# A minibinder interface on the CRISPR-associated protein Cas_Cas02710

A tyrosine stood among aliphatic side chains on the strands of the target, the CRISPR-associated protein Cas_Cas02710. The site also included a helical patch bearing phenylalanines and a charged loop, and a 74-residue minibinder was modelled against it. All structures and changes in binding were computed, and none was confirmed by measurement.

Target sequence: MNNDQIAQKSVTLLSPLGLSPGLLYSALMTIKPQRLVLLTSAEGEHSLAEIIRRADYRGPVEVVRVDDPFNCFNQAGQKVDEVLDLIGRGPCVVNITGGTTALQFIIQRAGSALENRGVQVHYAALIDRRDVQAQKDDPWVVGELVRVM

Starting binder: MVAELIKRLMEKLWEEAKEYKKENGGDSDESAFTFLRIIFFLLARKNFKKFSEEELEKLFRAYDKFRQKFLRDY

Initially, binder helix 2 laid Ile38, Phe41, Leu42 and Arg45 across the target's strands, around Tyr123 and Val148. Helix 3 covered target Phe73, Thr101 and Phe105, while binder Asp27 and Ser28 met the charged loop at target Arg129. Each design was made from the running best, at first the starting binder, and compared with it.

## Helix 2 and helix 3 across the site

The S31T/F60R mutant looked like a large step backward in the prediction. Binder Ser31 had only grazed the target, whereas Phe60 had rested against target Thr101, Phe105 and Gln108. No reliable pose emerged, but placing a charge on that partly nonpolar patch seemed the likelier cause.

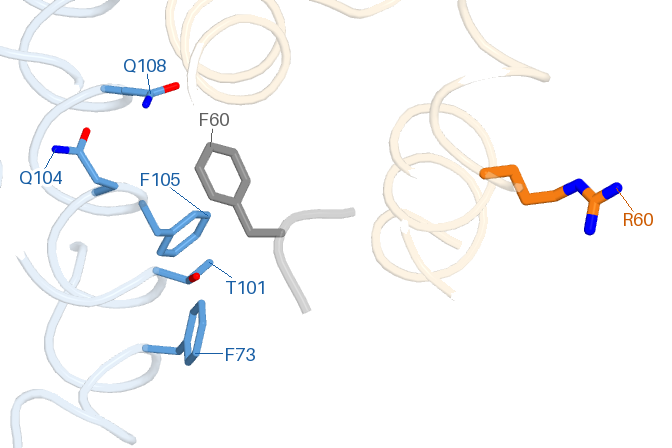
F60R overlaid on the earlier pose, with the old side chain gray, the new one orange, and target residues including Thr101, Phe105 and Gln108 blue. These views use one predicted model apiece and draw its polar contacts as dashes; a bond that most other predictions lack is treated as absent in the text.

T34V with I38M was a predicted loss for binding. The binder shifted: its residue 34 moved from target Ile127 to Val132, and residue 38 left Ala125 and Val148 for Ile127. The longer methionine may have fitted the strand surface less well than branched isoleucine.

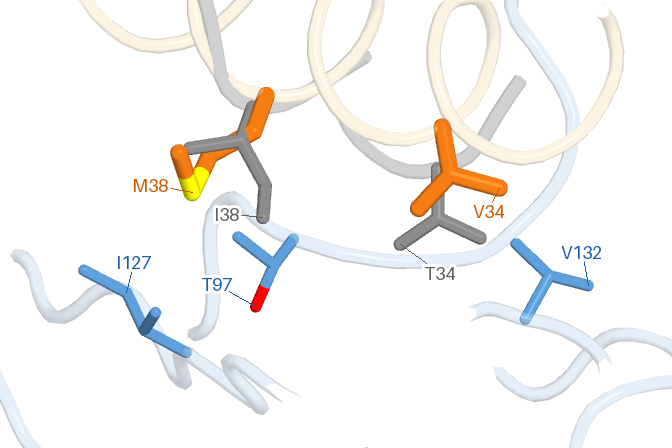
I38M and T34V near target Thr97, Ile127 and Val132, with the old binder overlaid on the new pose.

Per the model, E30S with E57Q probably did not alter affinity. Binder Ser30 replaced packing against target Val132 and Gln135 with a hydrogen bond to Gln135. Binder Gln57 still lay against target Phe73 and Phe105, suggesting that this contact needed no charge. Neither mutation was kept.

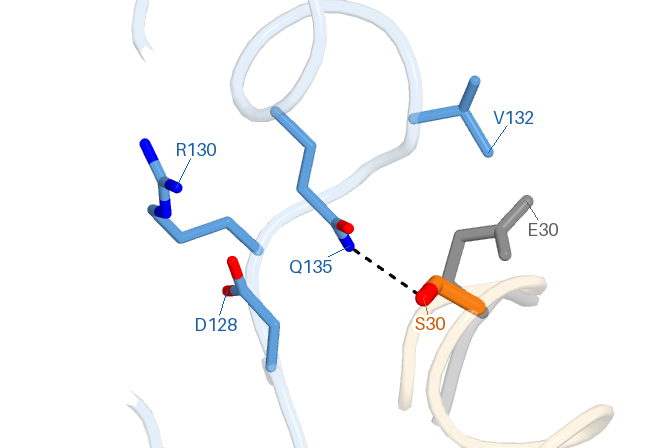
E30S beside target Asp128, Val132 and Gln135.

I38S and L56T yielded a much looser predicted binder, with no dependable placement. Binder Ile38 had covered target Ala125 and Val148, while Leu56 had only brushed Phe105. Both mutations introduced smaller, polar side chains, which plausibly removed hydrophobic contact or weakened the binder's own fold.

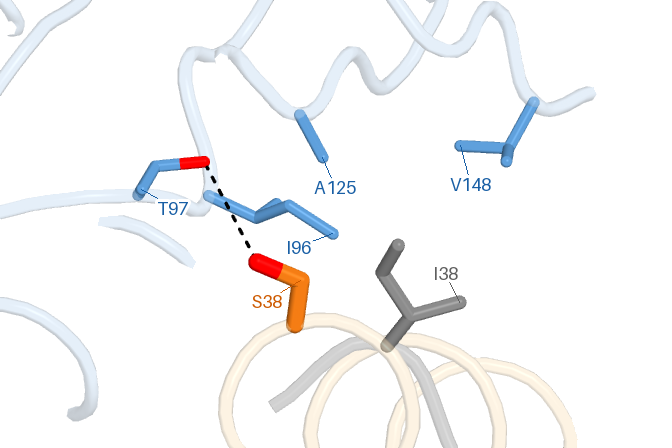
I38S among target Ile96, Ala125 and Val148.

The T34R/R37L mutant looked like a step backward in the model. Binder Arg37 had donated hydrogen bonds to the backbone of target Gly98 and Gly99, which a leucine side chain cannot do. Binder Arg34 lost threonine's contact with target Ile127 and scarcely reached Val132. The pose shifted, and either mutation could have been responsible.

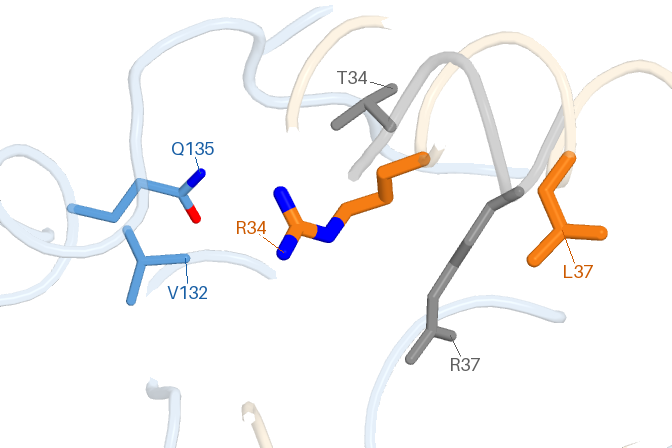
R37L and T34R with target Val132 and Gln135, the old binder overlaid on the new pose.

## The strand surface and the helical patch

As computed, F41Y with R45T was a large loss for binding. Binder Phe41 had nestled among target Ile96, Gln108, Tyr123, Val148 and Met149, but in the shifted pose tyrosine met Gln104 instead. Its hydroxyl may have suited that largely nonpolar pocket poorly. Binder Thr45 still touched target Tyr123 and Met149 but lacked arginine's salt bridge to Glu115.

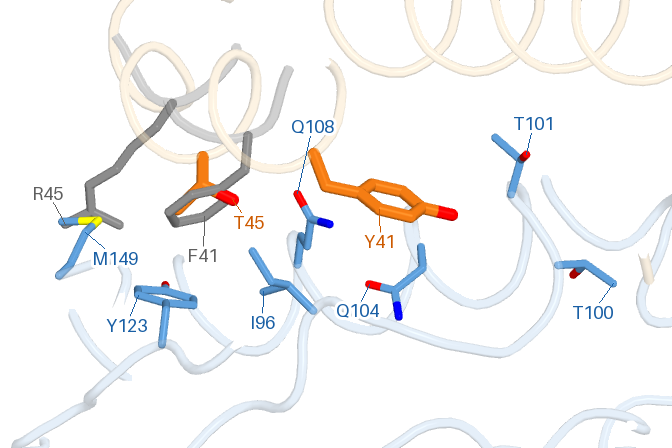
F41Y and R45T with target Ile96, Gln104, Tyr123 and Met149.

Per the model, R45K with D64E probably boosted affinity, and this design became the running best. Binder Lys45 retained the salt bridge to target Glu115 and contact with Tyr123, though not Met149. Binder Glu64 hydrogen-bonded to target Thr101 as aspartate had, and binder Phe48 gained contact with target Arg109. Both mutations preserved charge while changing reach, perhaps refining the fit, but their contributions could not be separated.

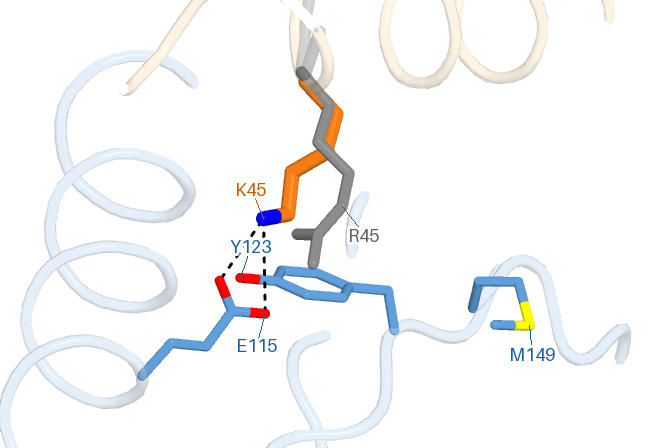
R45K beside target Glu115, Tyr123 and Met149.

F41Y and L42I, applied to this new binder, yielded much weaker predicted binding. Binder Ile42 touched target Val148 as leucine had, but Tyr41 left target Tyr123 and Val148 and picked up Gln104. Some contacts with the charged loop also disappeared. The added hydroxyl was again a plausible cause.

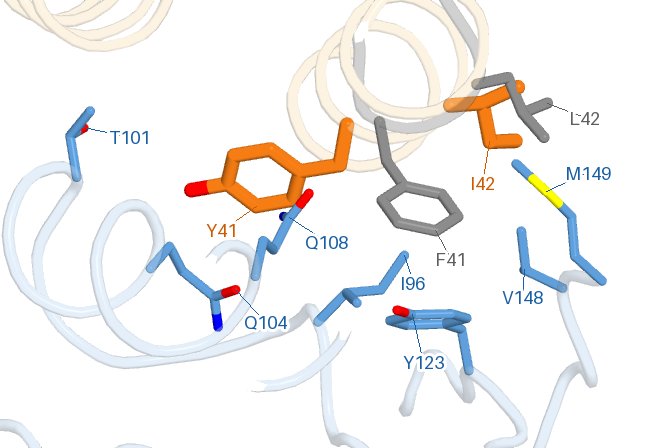
F41Y and L42I among target Ile96, Gln104, Tyr123 and Val148.

The R61F/Y63E mutant looked like a major setback in the prediction. Binder Phe61 maintained contact with target Phe73, and Glu63 hydrogen-bonded to target Thr101, which tyrosine had hardly reached. These local contacts did not explain the result, although links to target Gly99, Arg129 and Arg130 were lost elsewhere.

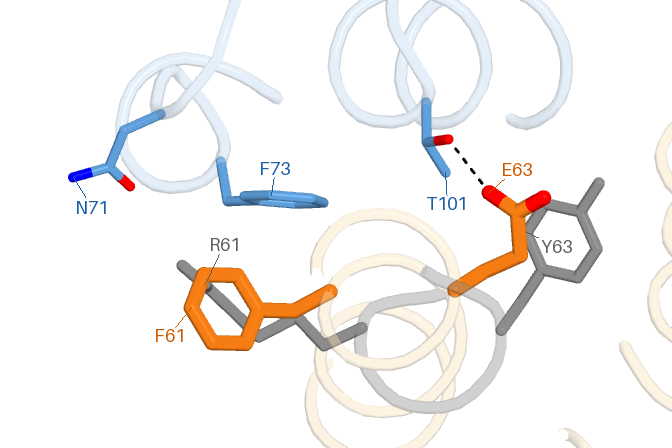
R61F and Y63E near target Asn71, Phe73 and Thr101.

E57W with E64L was a large computed loss, and the binder could not be placed reliably. Binder Glu57 had lain against target Phe73 and Phe105, where tryptophan may have been too bulky. Binder Leu64, for its part, could not supply glutamate's hydrogen bond to target Thr101.

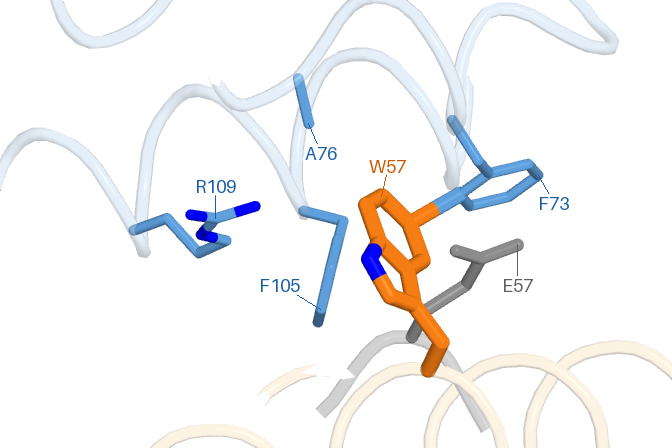
E57W with target Phe73, Phe105 and Arg109.

According to the model, F41I with E53D probably lowered affinity. Binder Asp53 preserved the salt bridge to target Arg109. Binder Ile41 still met target Ile96 and Gln108 but no longer Tyr123 or Val148, suggesting that a smaller hydrophobic side chain could not span the pocket.

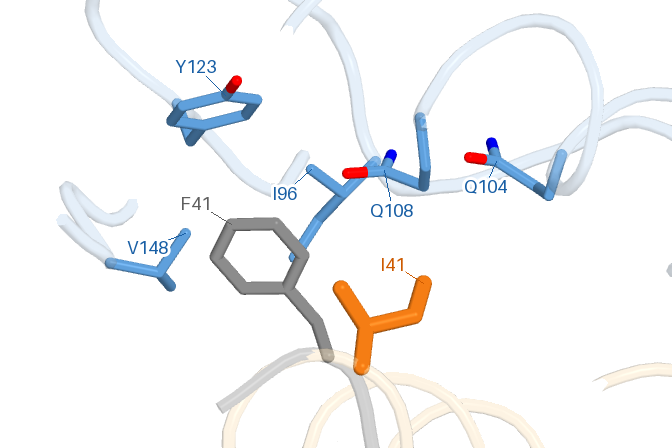
F41I among target Ile96, Gln108, Tyr123 and Val148.

F41Y and R61D yielded a far looser predicted binder, without a trustworthy pose. Binder Phe41 had filled the pocket, and Arg61 had leaned on target Phe73, which short aspartate might not reach. Every design containing Tyr41 thus fared much worse, although each carried a second mutation.

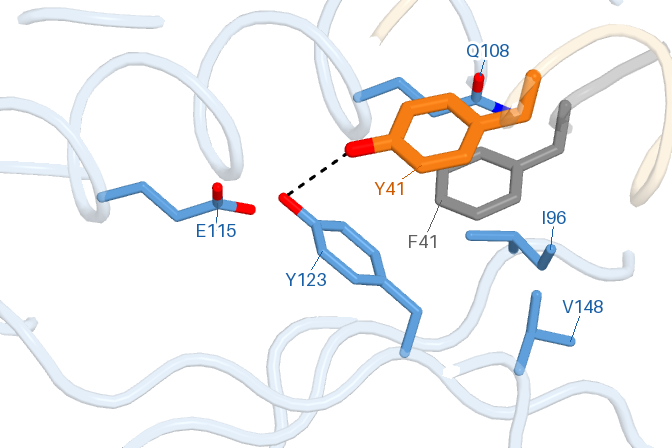
F41Y with target Ile96, Gln108, Tyr123 and Val148.

## The target's loops and neighbouring helices

The S31A/E64Q mutant looked like a wash in the prediction and was not kept. Binder Ala31 settled against target Arg129, which serine had only skimmed. Binder Gln64 exchanged the hydrogen bond to target Thr101 for one to the Phe70 backbone, while touching Phe73 and Thr101. Losses along the charged loop may have offset the new contacts.

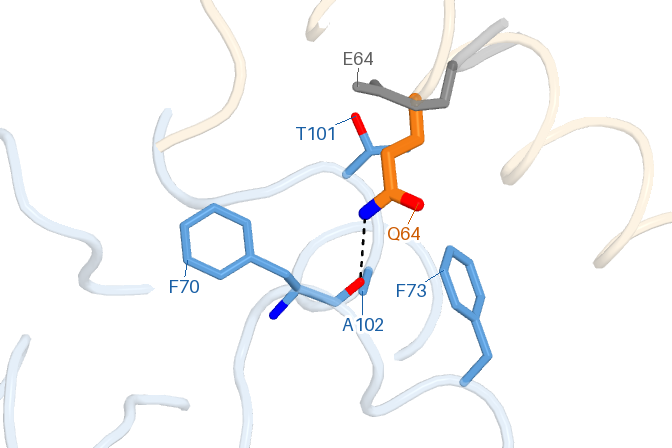
E64Q beside target Phe70, Phe73 and Thr101.

F48L with F60A was a large predicted loss for binding and gave no credible pose. Binder Phe48 had contacted target Gln108, Arg109 and Ser112, and Phe60 had covered target Thr101, Phe105 and Gln108. Alanine probably left the helical patch uncovered, though a cost from F48L could not be excluded.

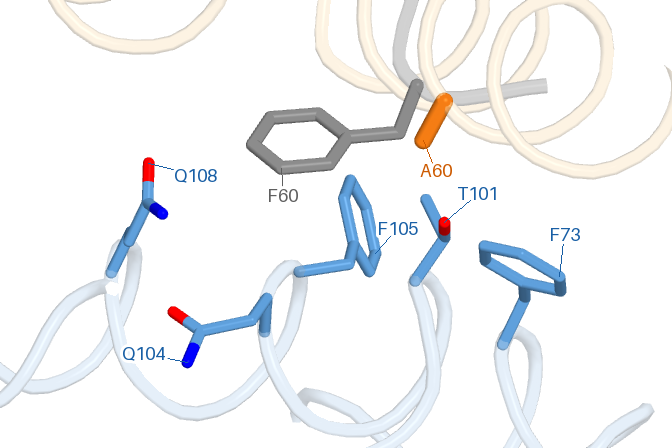
F60A facing target Thr101, Phe105 and Gln108.

Per the model, R37Q with R61K probably left affinity unchanged, and the running best stood. Binder Gln37 hydrogen-bonded to the target backbone at Ile96 instead of Gly98 and Gly99, while binder Lys61 stayed against target Phe73. Unlike leucine, glutamine could apparently stand in for Arg37 as a backbone partner.

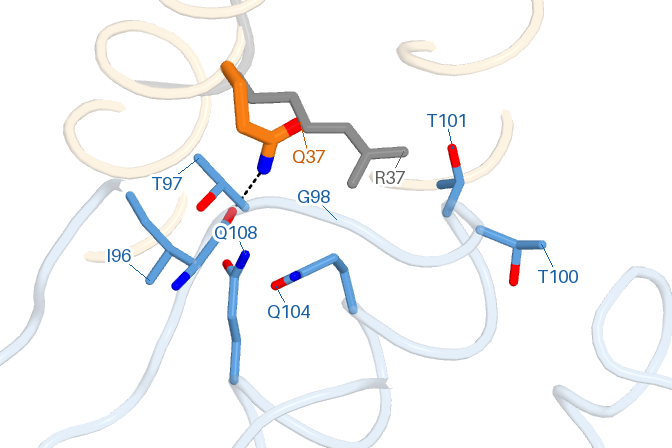
R37Q near target Ile96, Gly98 and Gln104.

E30Q and F41I yielded a looser binder in the model. Binder Gln30 preserved the contact with target Val132, whereas Ile41 again fell short of target Tyr123 and Val148, and several loop contacts lapsed. The repeat with a different partner mutation pointed to the missing aromatic ring.

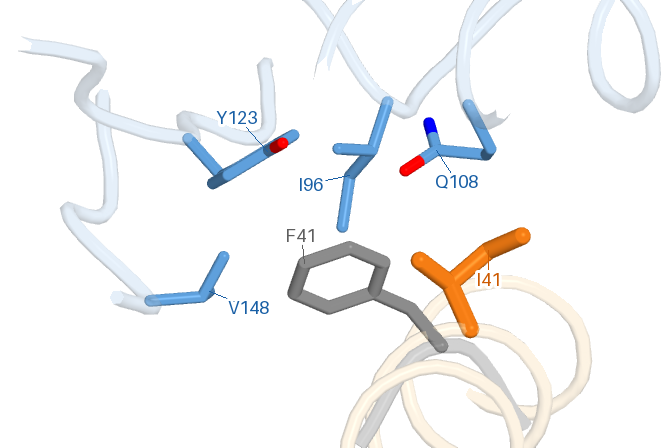
F41I with target Ile96, Gln108, Tyr123 and Val148.

The S28Y/E30R mutant looked equivalent to the running best in predicted binding and was set aside. Binder Tyr28 lost serine's hydrogen bonds to the backbone of target Arg129 and Arg130, while binder Arg30 retained contact with target Val132 and added Gln135. The salt bridge from binder Asp27 to target Arg129 also vanished, suggesting that this edge tolerated considerable change.

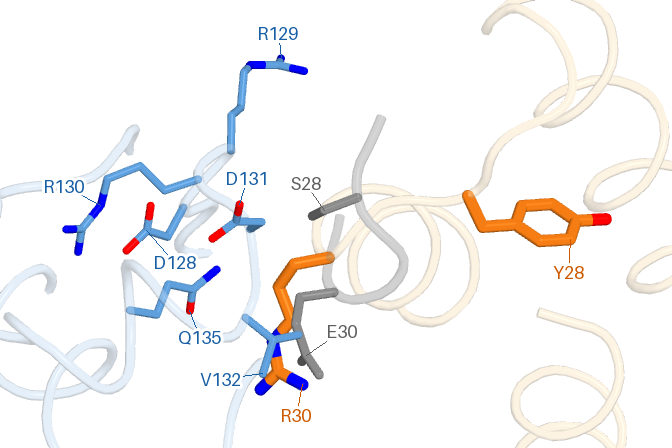
E30R and S28Y along target Arg129, Arg130, Val132 and Gln135.

E30S with F48M was a predicted gain for binding, and both were kept. Binder Ser30 traded contact with target Val132 for hydrogen bonds to Gln135 and the Asp128 backbone, while binder Asp29 took up Val132. Binder Met48 only grazed target Ser112, giving up phenylalanine's broader contact. A small serine may have let the loop fit more closely, but E30S had been neutral alongside E57Q, so the gain could be assigned only to the pair.

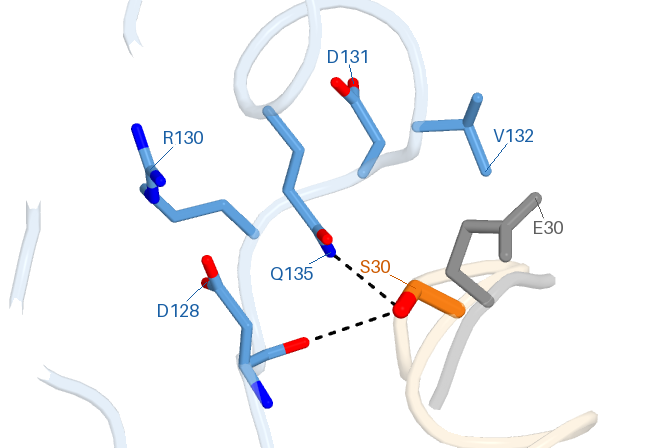
E30S beside target Asp128, Val132 and Gln135.

## The whole interface

This last design, carrying E30S, R45K, F48M and D64E, was the overall best. It was predicted to bind far better than the starting binder, and its interface was modelled with confidence.

Final binder: MVAELIKRLMEKLWEEAKEYKKENGGDSDSSAFTFLRIIFFLLAKKNMKKFSEEELEKLFRAYEKFRQKFLRDY

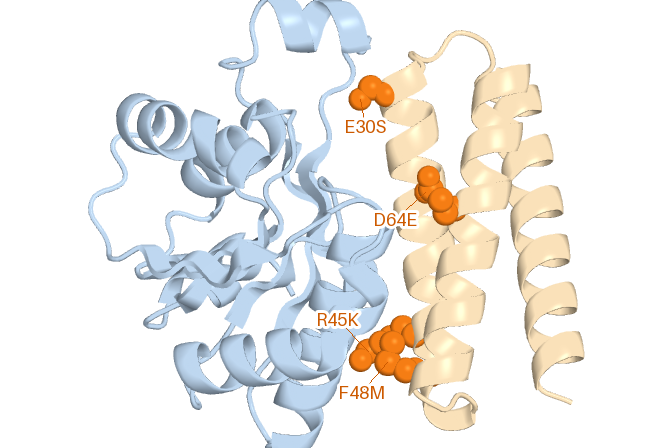
The final complex, with the target pale blue, the binder pale orange and the side chains differing from the start as orange spheres.

The predictions favored a hydrophobic centre on the binder: Phe41 in the pocket lined by target Ile96, Tyr123 and Val148, Ile38 over target Ala125, and Phe60 against target Phe105. Around it, they favored a positive residue at binder position 45 facing target Glu115, and hydrogen-bonding side chains at 37, toward the target's loop backbone, and at 64, near target Thr101. The best design also retained an acid at 53 opposite target Arg109 and paired a small polar residue at 30 with methionine at 48, although binder positions 28 and 30 accepted varied chemistry.

Since mutations came in pairs, individual liabilities remained inferences. On the binder, the predictions argued against tyrosine or isoleucine at 41, serine or methionine at 38, arginine or alanine at 60, and leucine in place of the polar side chains at 37 and 64.